Side-chain swaps in a nanobody against an NlpC/P60 domain protein

The starting design is a 114-residue nanobody modelled against an NlpC/P60 domain-containing protein from Pseudomonadota, where it lies across a helix and a neighbouring strand. All structures and binding effects described here are predicted by computation rather than measured in a laboratory.

Target sequence: MTDFQHSLITPSDVVYYVTNYRYGDNANGENNKFNCWGLLRDVQRRFFGINLPKTSLGDPLAELYSKQMKSGNWEMIDRPFHGCGVLMRSGNDPHCGVWLDFEGGGVLHCERGNGVLWQKEHELRASLYANLKFYRFKNG

Starting design: QVQLVESGGGLVQAGGSLRLSCAASGSISNIYYDGWYRQAPGKQRELVAAILNGTLTVYADSVKGRFTLSRDNAKNTVYLQMNSLKPEDTAVYYCNVATTNMYWGQGTQVTVSS

Predicted starting complex, target first:
């Protein structure tokens, strides 16, 4: 049990991610690049006190999700909350981001080509992201 | 290819107003971010105001209540209305747009005299 207070994420932090980072394969922040998991990991670590594992070169994102779900570290939830993870599909490819309660809620995520984006649920669906699922990470 | 054209800068007395415009020329789609940064001599470039995906608006604390960011989607133009200007607002103002790529304007000088 801890009484540590985490820094609260602000809309200015969201702008910082959008303007300072681009997409990189298996990237976790080095050289100002993230993949979708790396961005989720960084936001959860900095602002929510949650330590997700790094992606390694060649690790399929779907295997990371399956491993975390089987380990019991993640709980699927019905409704999103500020800082929760979001899993979704882009065609057959898994994708992820973090839910933030700004302007009625939206997802901060990093995608190949466009980099870091802030998008509402309807915008994600218009970009053909599907099957949004929300999860709570059980720290430790 | 995208080009950004800033306009509306100039010299103004303290307490005055200016309206900066940033028009995107060329074929643009899927703008995810519009914003303004500024850089004063000897200082680092700093965020002034931004709008994410047309909905989430952010202002630097030093300009809240004085500056207003708005967007005209039909013209692909973002505006920065700057009221109650102070000498500390003197800087080169850069517009910034993100799509698949990050684009920067060449900058427009704003000078606020005492």
């Amino acid at each position: 049990m801890t009484d540590f207070q985490h820094s609260l994420i602000t809309p200015s932090d969201v702008v910082y991610y959008v303007t300072n980072y681009r997409y990189g394969d298996n990237a976790n922040g080095e050289n100002n690049k993230f993949n979708c998991w790396g961005l989720l990991r960084d936001v959860q670590r900095r602002f929510f006190g949650i330590n997700l594992p790094k992606t390694s070169l060649g690790d399929p994102l779907a295997e990371l999700y399956s491993k975390q779900m089987k380990s019991g570290n993640w709980e699927m939830i019905d409704r999103p909350f500020h800082g929760c993870g979001v899993l979704m599909r882009s065609g057959n490819d898994p994708h992820c981001g973090v839910w933030l309660d700004f302007e009625g809620g939206g997802v901060l995520h990093c995608e190949r080509g466009n980099g870091v984006l802030w998008q509402k649920e309807h915008e994600l669906r218009a970009s053909l992201y599907a099957n949004l699922k929300f999860y709570r990470f059980k720290n430790g | 290819q995208v080009q950004l054209v800033e306009s509306g800068g100039g010299l103004v007395q303290a307490g005055g107003s200016l309206r900066l415009s940033c028009a995107a020329s060329g074929s643009i789609s899927n703008i995810y971010y519009d914003g303004w940064y500024r850089q004063a001599p000897g200082k680092q470039r700093e965020l002034v105001a931004a709008i994410l995906n047309g909905t989430l608006t952010v202002y630097a604390d030093s300009v809240k209540g004085r500056f207003t960011l708005s967007r005209d989607n039909a013209k692909n133009t973002v505006y920065l209305q700057m009221n109650s200007l102070k000498p500390e607002d003197t800087a080169v103002y850069y517009c910034n747009v993100a799509t698949t790529n990050m684009y920067w304007g060449q900058g427009t000088q704003v000078t606020v005299s005492s």

Residues are numbered sequentially along each chain, without an antibody numbering scheme. Binder residues Y33, L47, A50, L52 and V58 gather around V15 of the target helix, and binder M102 rests on T19 a turn further along. On the strand, binder Y32 meets target N114 and L117, while binder L52, N53 and L56 meet target W118. Each trial modifies the working design, meaning the best found so far.

1. The predicted affinity of the M102->V variant, set against the starting design, comes out far behind. Methionine in CDR3 lies against target T19, whereas the valine variant has no reliable placement on the target. A shorter side chain that branches next to the backbone may cover T19 poorly.

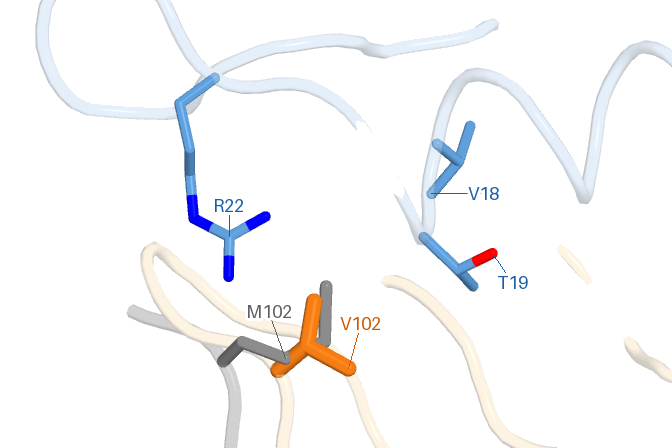
M102->V beside target V18, T19 and R22, with the old side chain gray, the new one orange and target residues blue. The close-ups each come from a single predicted structure, whose polar contacts are dashed; only those that persist from model to model count as bonds in the text.

2. In this model, N53->M appears to leave the binder far worse at binding the target. Asparagine in CDR2 hydrogen-bonds to target E123 and the backbone of W118. With methionine, no dependable complex emerges, suggesting that a long nonpolar side chain is ill suited to this polar spot.

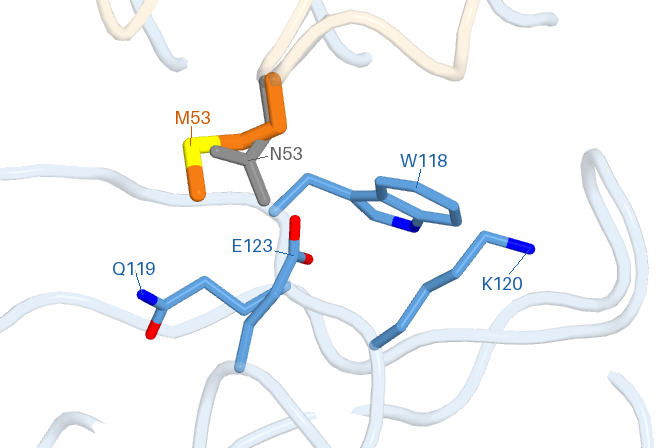
N53->M with target W118, Q119, K120 and E123.

3. Here M102->L is examined. Predicted binding is greatly enhanced, and the variant becomes the working design. Leucine rests on target T19 as methionine does, while binder T100 loses its hydrogen bond to target N114. These contacts do not explain the gain, though leucine may offer a similar nonpolar surface with less flexibility.

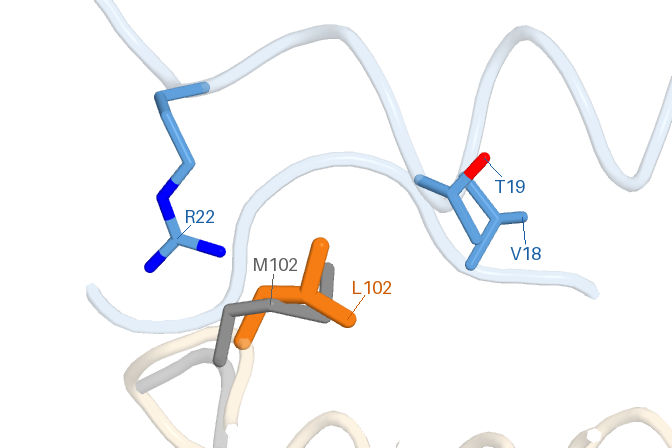
M102->L with target V18, T19 and R22.

4. The computed affinity of the L56->K variant falls far behind that of the working design. This CDR2 leucine sits against target F102, E103 and W118, and with lysine the binding arrangement becomes uncertain. Despite the nearby glutamate, the aromatic rings probably favor a nonpolar partner.

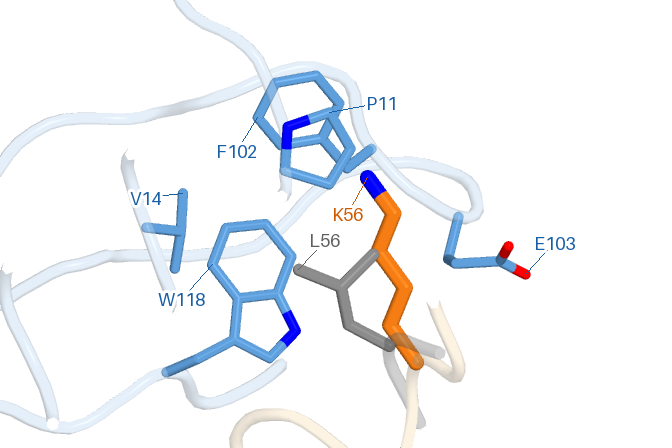
L56->K, superimposed on the earlier design's pose, with target P11, V14, F102, E103 and W118.

5. As modelled, L52->K leaves the nanobody much less able to bind. Leucine in CDR2 nestles among target V14, V15, V18 and W118, but the lysine variant cannot be positioned with confidence. Burying a charge in this hydrophobic patch is a likely cost.

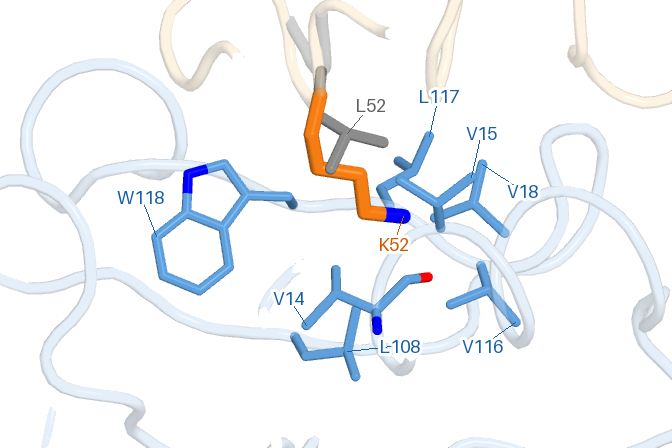
L52->K, superimposed on the earlier design's pose, with target residues including V14, V15, V18 and W118.

6. Here the swap is L102->T, and predicted binding is greatly diminished. Leucine's contact with target T19 gives way to an uncertain complex. Threonine shares valine's short, early-branching shape, which strengthens the inference that reach or shape matters here.

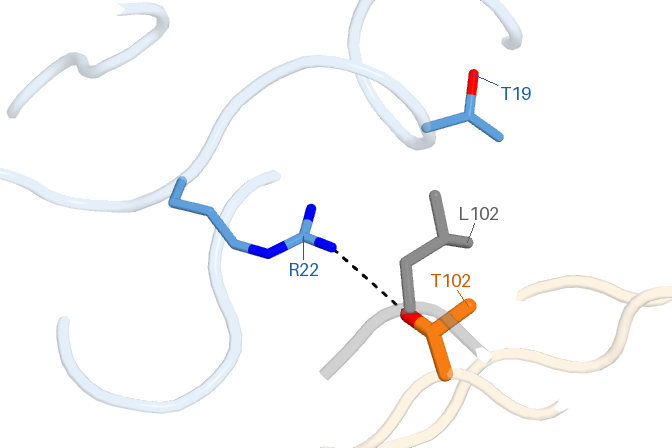
L102->T with target T19 and R22.

7. The predicted affinity of the N53->S/T100->S variant comes out ahead, and both swaps enter the working design. Binder N53 trades its hydrogen bonds for glancing contact with target W118, Q119 and E123. In CDR3, position 100 loses its backbone hydrogen bond to target R22 and only brushes G113 and N114. Binder T55 also leaves target K120. Such losses do not account for the improvement, and neither serine can be credited alone.

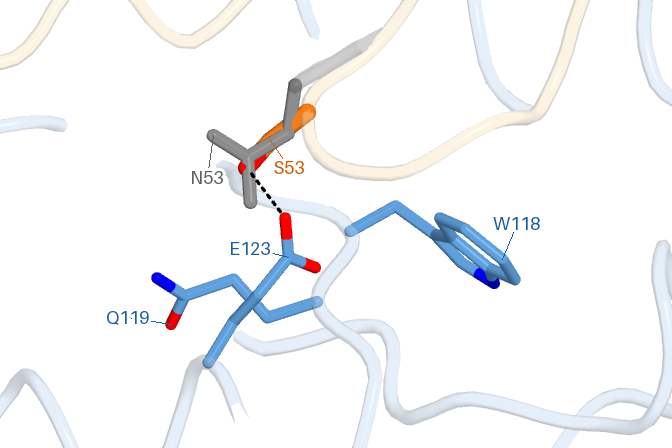
N53->S with target W118, Q119 and E123.

8. In this model, L102->Q appears to make binding far worse. Glutamine only grazes target T19, where leucine fits closely, although binder Y32 gains a hydrogen bond to target N114. Glutamine is nearly as long as methionine, so the position seems to need nonpolar character as well as reach.

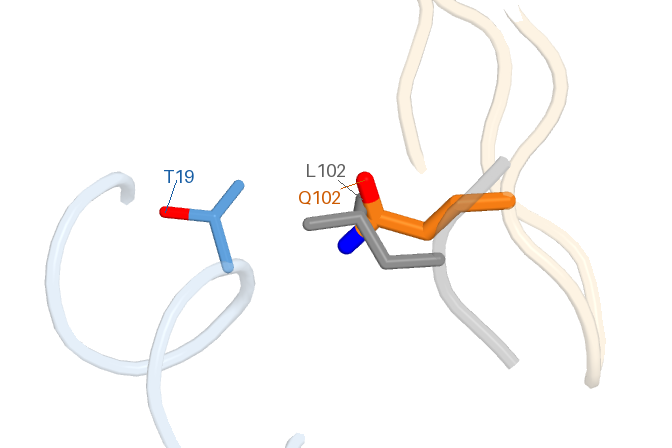
L102->Q with target T19.

9. Here Y32->Q/L52->F is examined. Computed binding is sharply diminished. In the working design, Y32 of CDR1 lies on target N114 and L117, and binder L52 on target V14 and V18; the variant finds no trustworthy arrangement. Removing a ring at 32, crowding one in at 52, or both could be responsible.

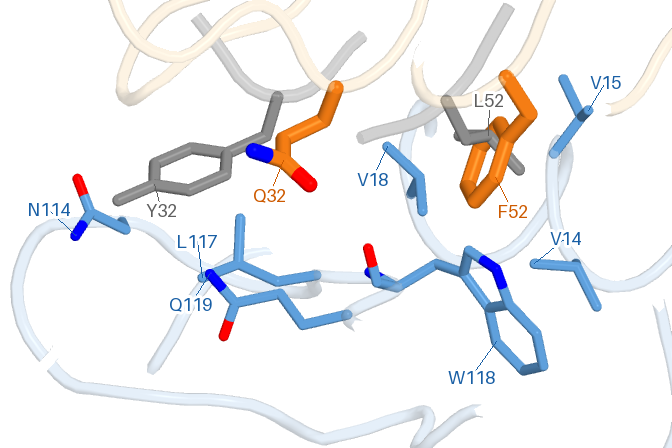
Y32->Q/L52->F with target residues including V14, V18, N114, L117 and W118.

10. Set against the working design, the A98->K variant comes out ahead in predicted affinity and is carried forward. Alanine in CDR3 scarcely reaches target V18. Lysine lies along that residue and hydrogen-bonds to the target backbone at V18, N114 and V116, while binder Y32 gains a hydrogen bond to N114. The long side chain plausibly suits the site by delivering its amino group to backbone carbonyls beyond alanine's reach.

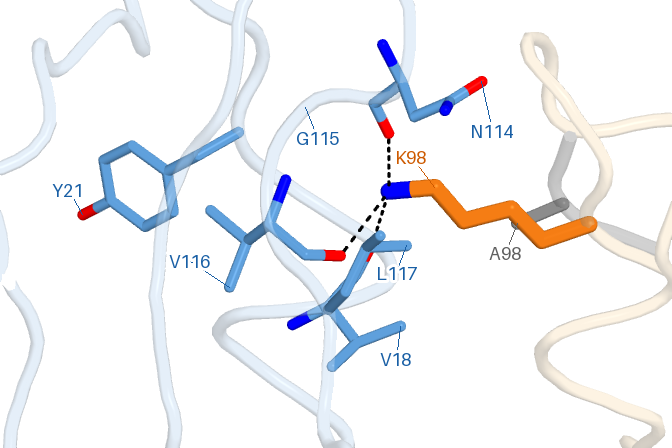
A98->K with target V18, Y21 and N114 through L117.

11. In this model, A50->Y/T99->Y appears to weaken binding. Binder Y50 keeps alanine's contact with target V15 and adds T19, while position 99 still only skims target N114. Binder Y33 shifts from target T19 to L117 and the W118 backbone, and binder Y37 gains a hydrogen bond to T19. Binder L52, however, loses target V18 and W118. That loss may outweigh the additions, though the swaps' separate effects are unknown.

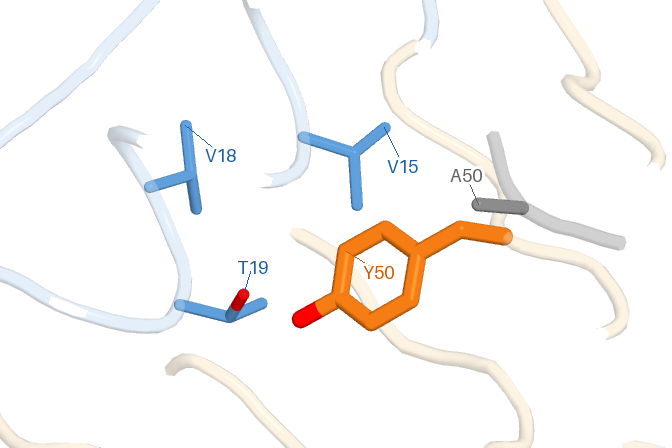
A50->Y with target V15, V18 and T19.

12. Here the pair is V58->P/L102->Y, and predicted binding is greatly reduced. Proline in CDR2 retains target P11 and V15 but loses S12. Tyrosine keeps target T19, adds R22 and hydrogen-bonds to the V18 backbone. The contacts give no clear reason for so large a drop, and neither swap is isolated.

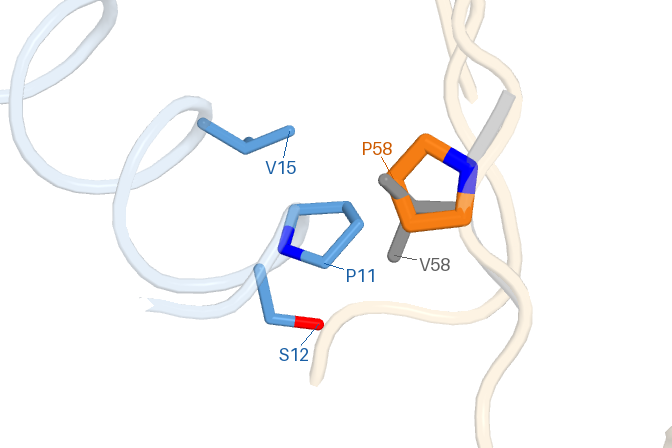
V58->P with target P11, S12 and V15.

13. The computed affinity of the Y32->F variant comes out about even, so the working design keeps tyrosine. Phenylalanine preserves the packing against target N114 and L117 without the hydrogen bond to N114. The hydroxyl therefore seems to contribute little.

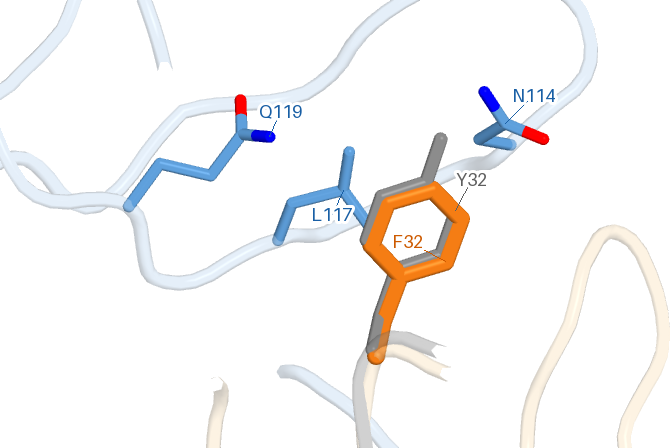
Y32->F with target N114, L117 and Q119.

14. As modelled, Y33->E/V58->P leaves binding much as it was, and neither swap is kept. Glutamate in CDR1 retains target T19 but gives up V15. Proline preserves valine's contacts with target P11, S12 and V15, and binder L47 now also meets S12. This tolerance points toward L102->Y as the liability in trial 12, without proving it.

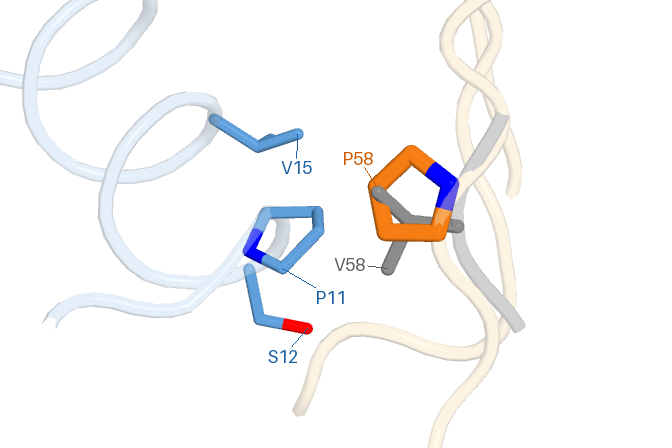
V58->P with target P11, S12 and V15.

15. Here L52->Y is examined. Predicted binding is greatly diminished, and leucine stays. Tyrosine keeps target V14, V15, V18 and W118 and adds hydrogen bonds to the V14 and V15 backbone, while binder S53 gains one to target E123. Binder K98, however, loses its bonds to the target backbone at V18 and V116. The larger ring may disturb the seating that the lysine needs.

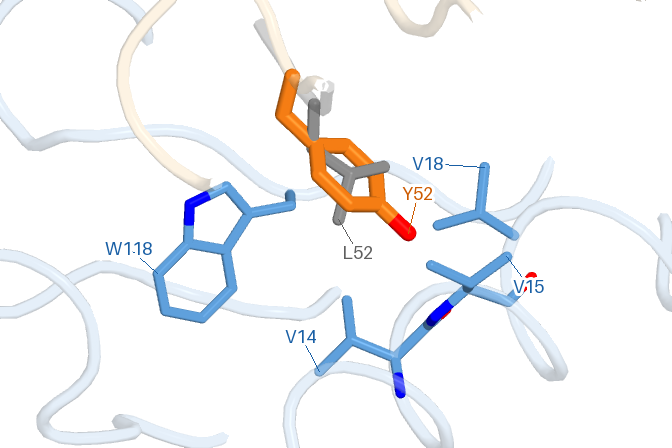
L52->Y with target V14, V15, V18 and W118.

The best design overall is the one from trial 10, carrying N53->S/A98->K/T100->S/M102->L. It is predicted to bind far better than the starting design, with a confidently modelled interface in which binder S53 does hydrogen-bond to the target W118 backbone.

Final design: QVQLVESGGGLVQAGGSLRLSCAASGSISNIYYDGWYRQAPGKQRELVAAILSGTLTVYADSVKGRFTLSRDNAKNTVYLQMNSLKPEDTAVYYCNVKTSNLYWGQGTQVTVSS

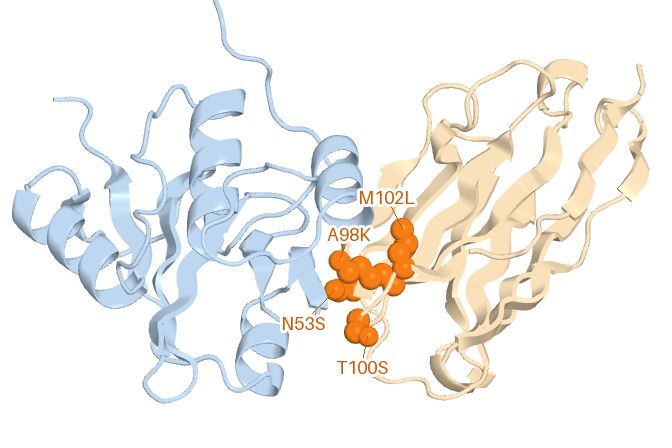
The whole final complex, with the target pale blue, the binder pale orange and side chains that differ from the start as orange spheres.

The predictions favor a binder that covers the target helix and W118 with well-fitted nonpolar side chains. Leucine suits binder position 52 against target V14, V15, V18 and W118, position 56 against target F102 and W118, and position 102 against target T19. They also favor lysine at binder 98 to reach the target backbone and a small polar residue at 53, with serine supported only alongside S100. Either tyrosine or phenylalanine serves at binder 32. The predictions argue against lysine at binder 52 or 56, aromatic bulk at 52, methionine at 53, and short or polar side chains at 102. Added contacts appear to be a poor bargain when they displace those of binder L52 or K98.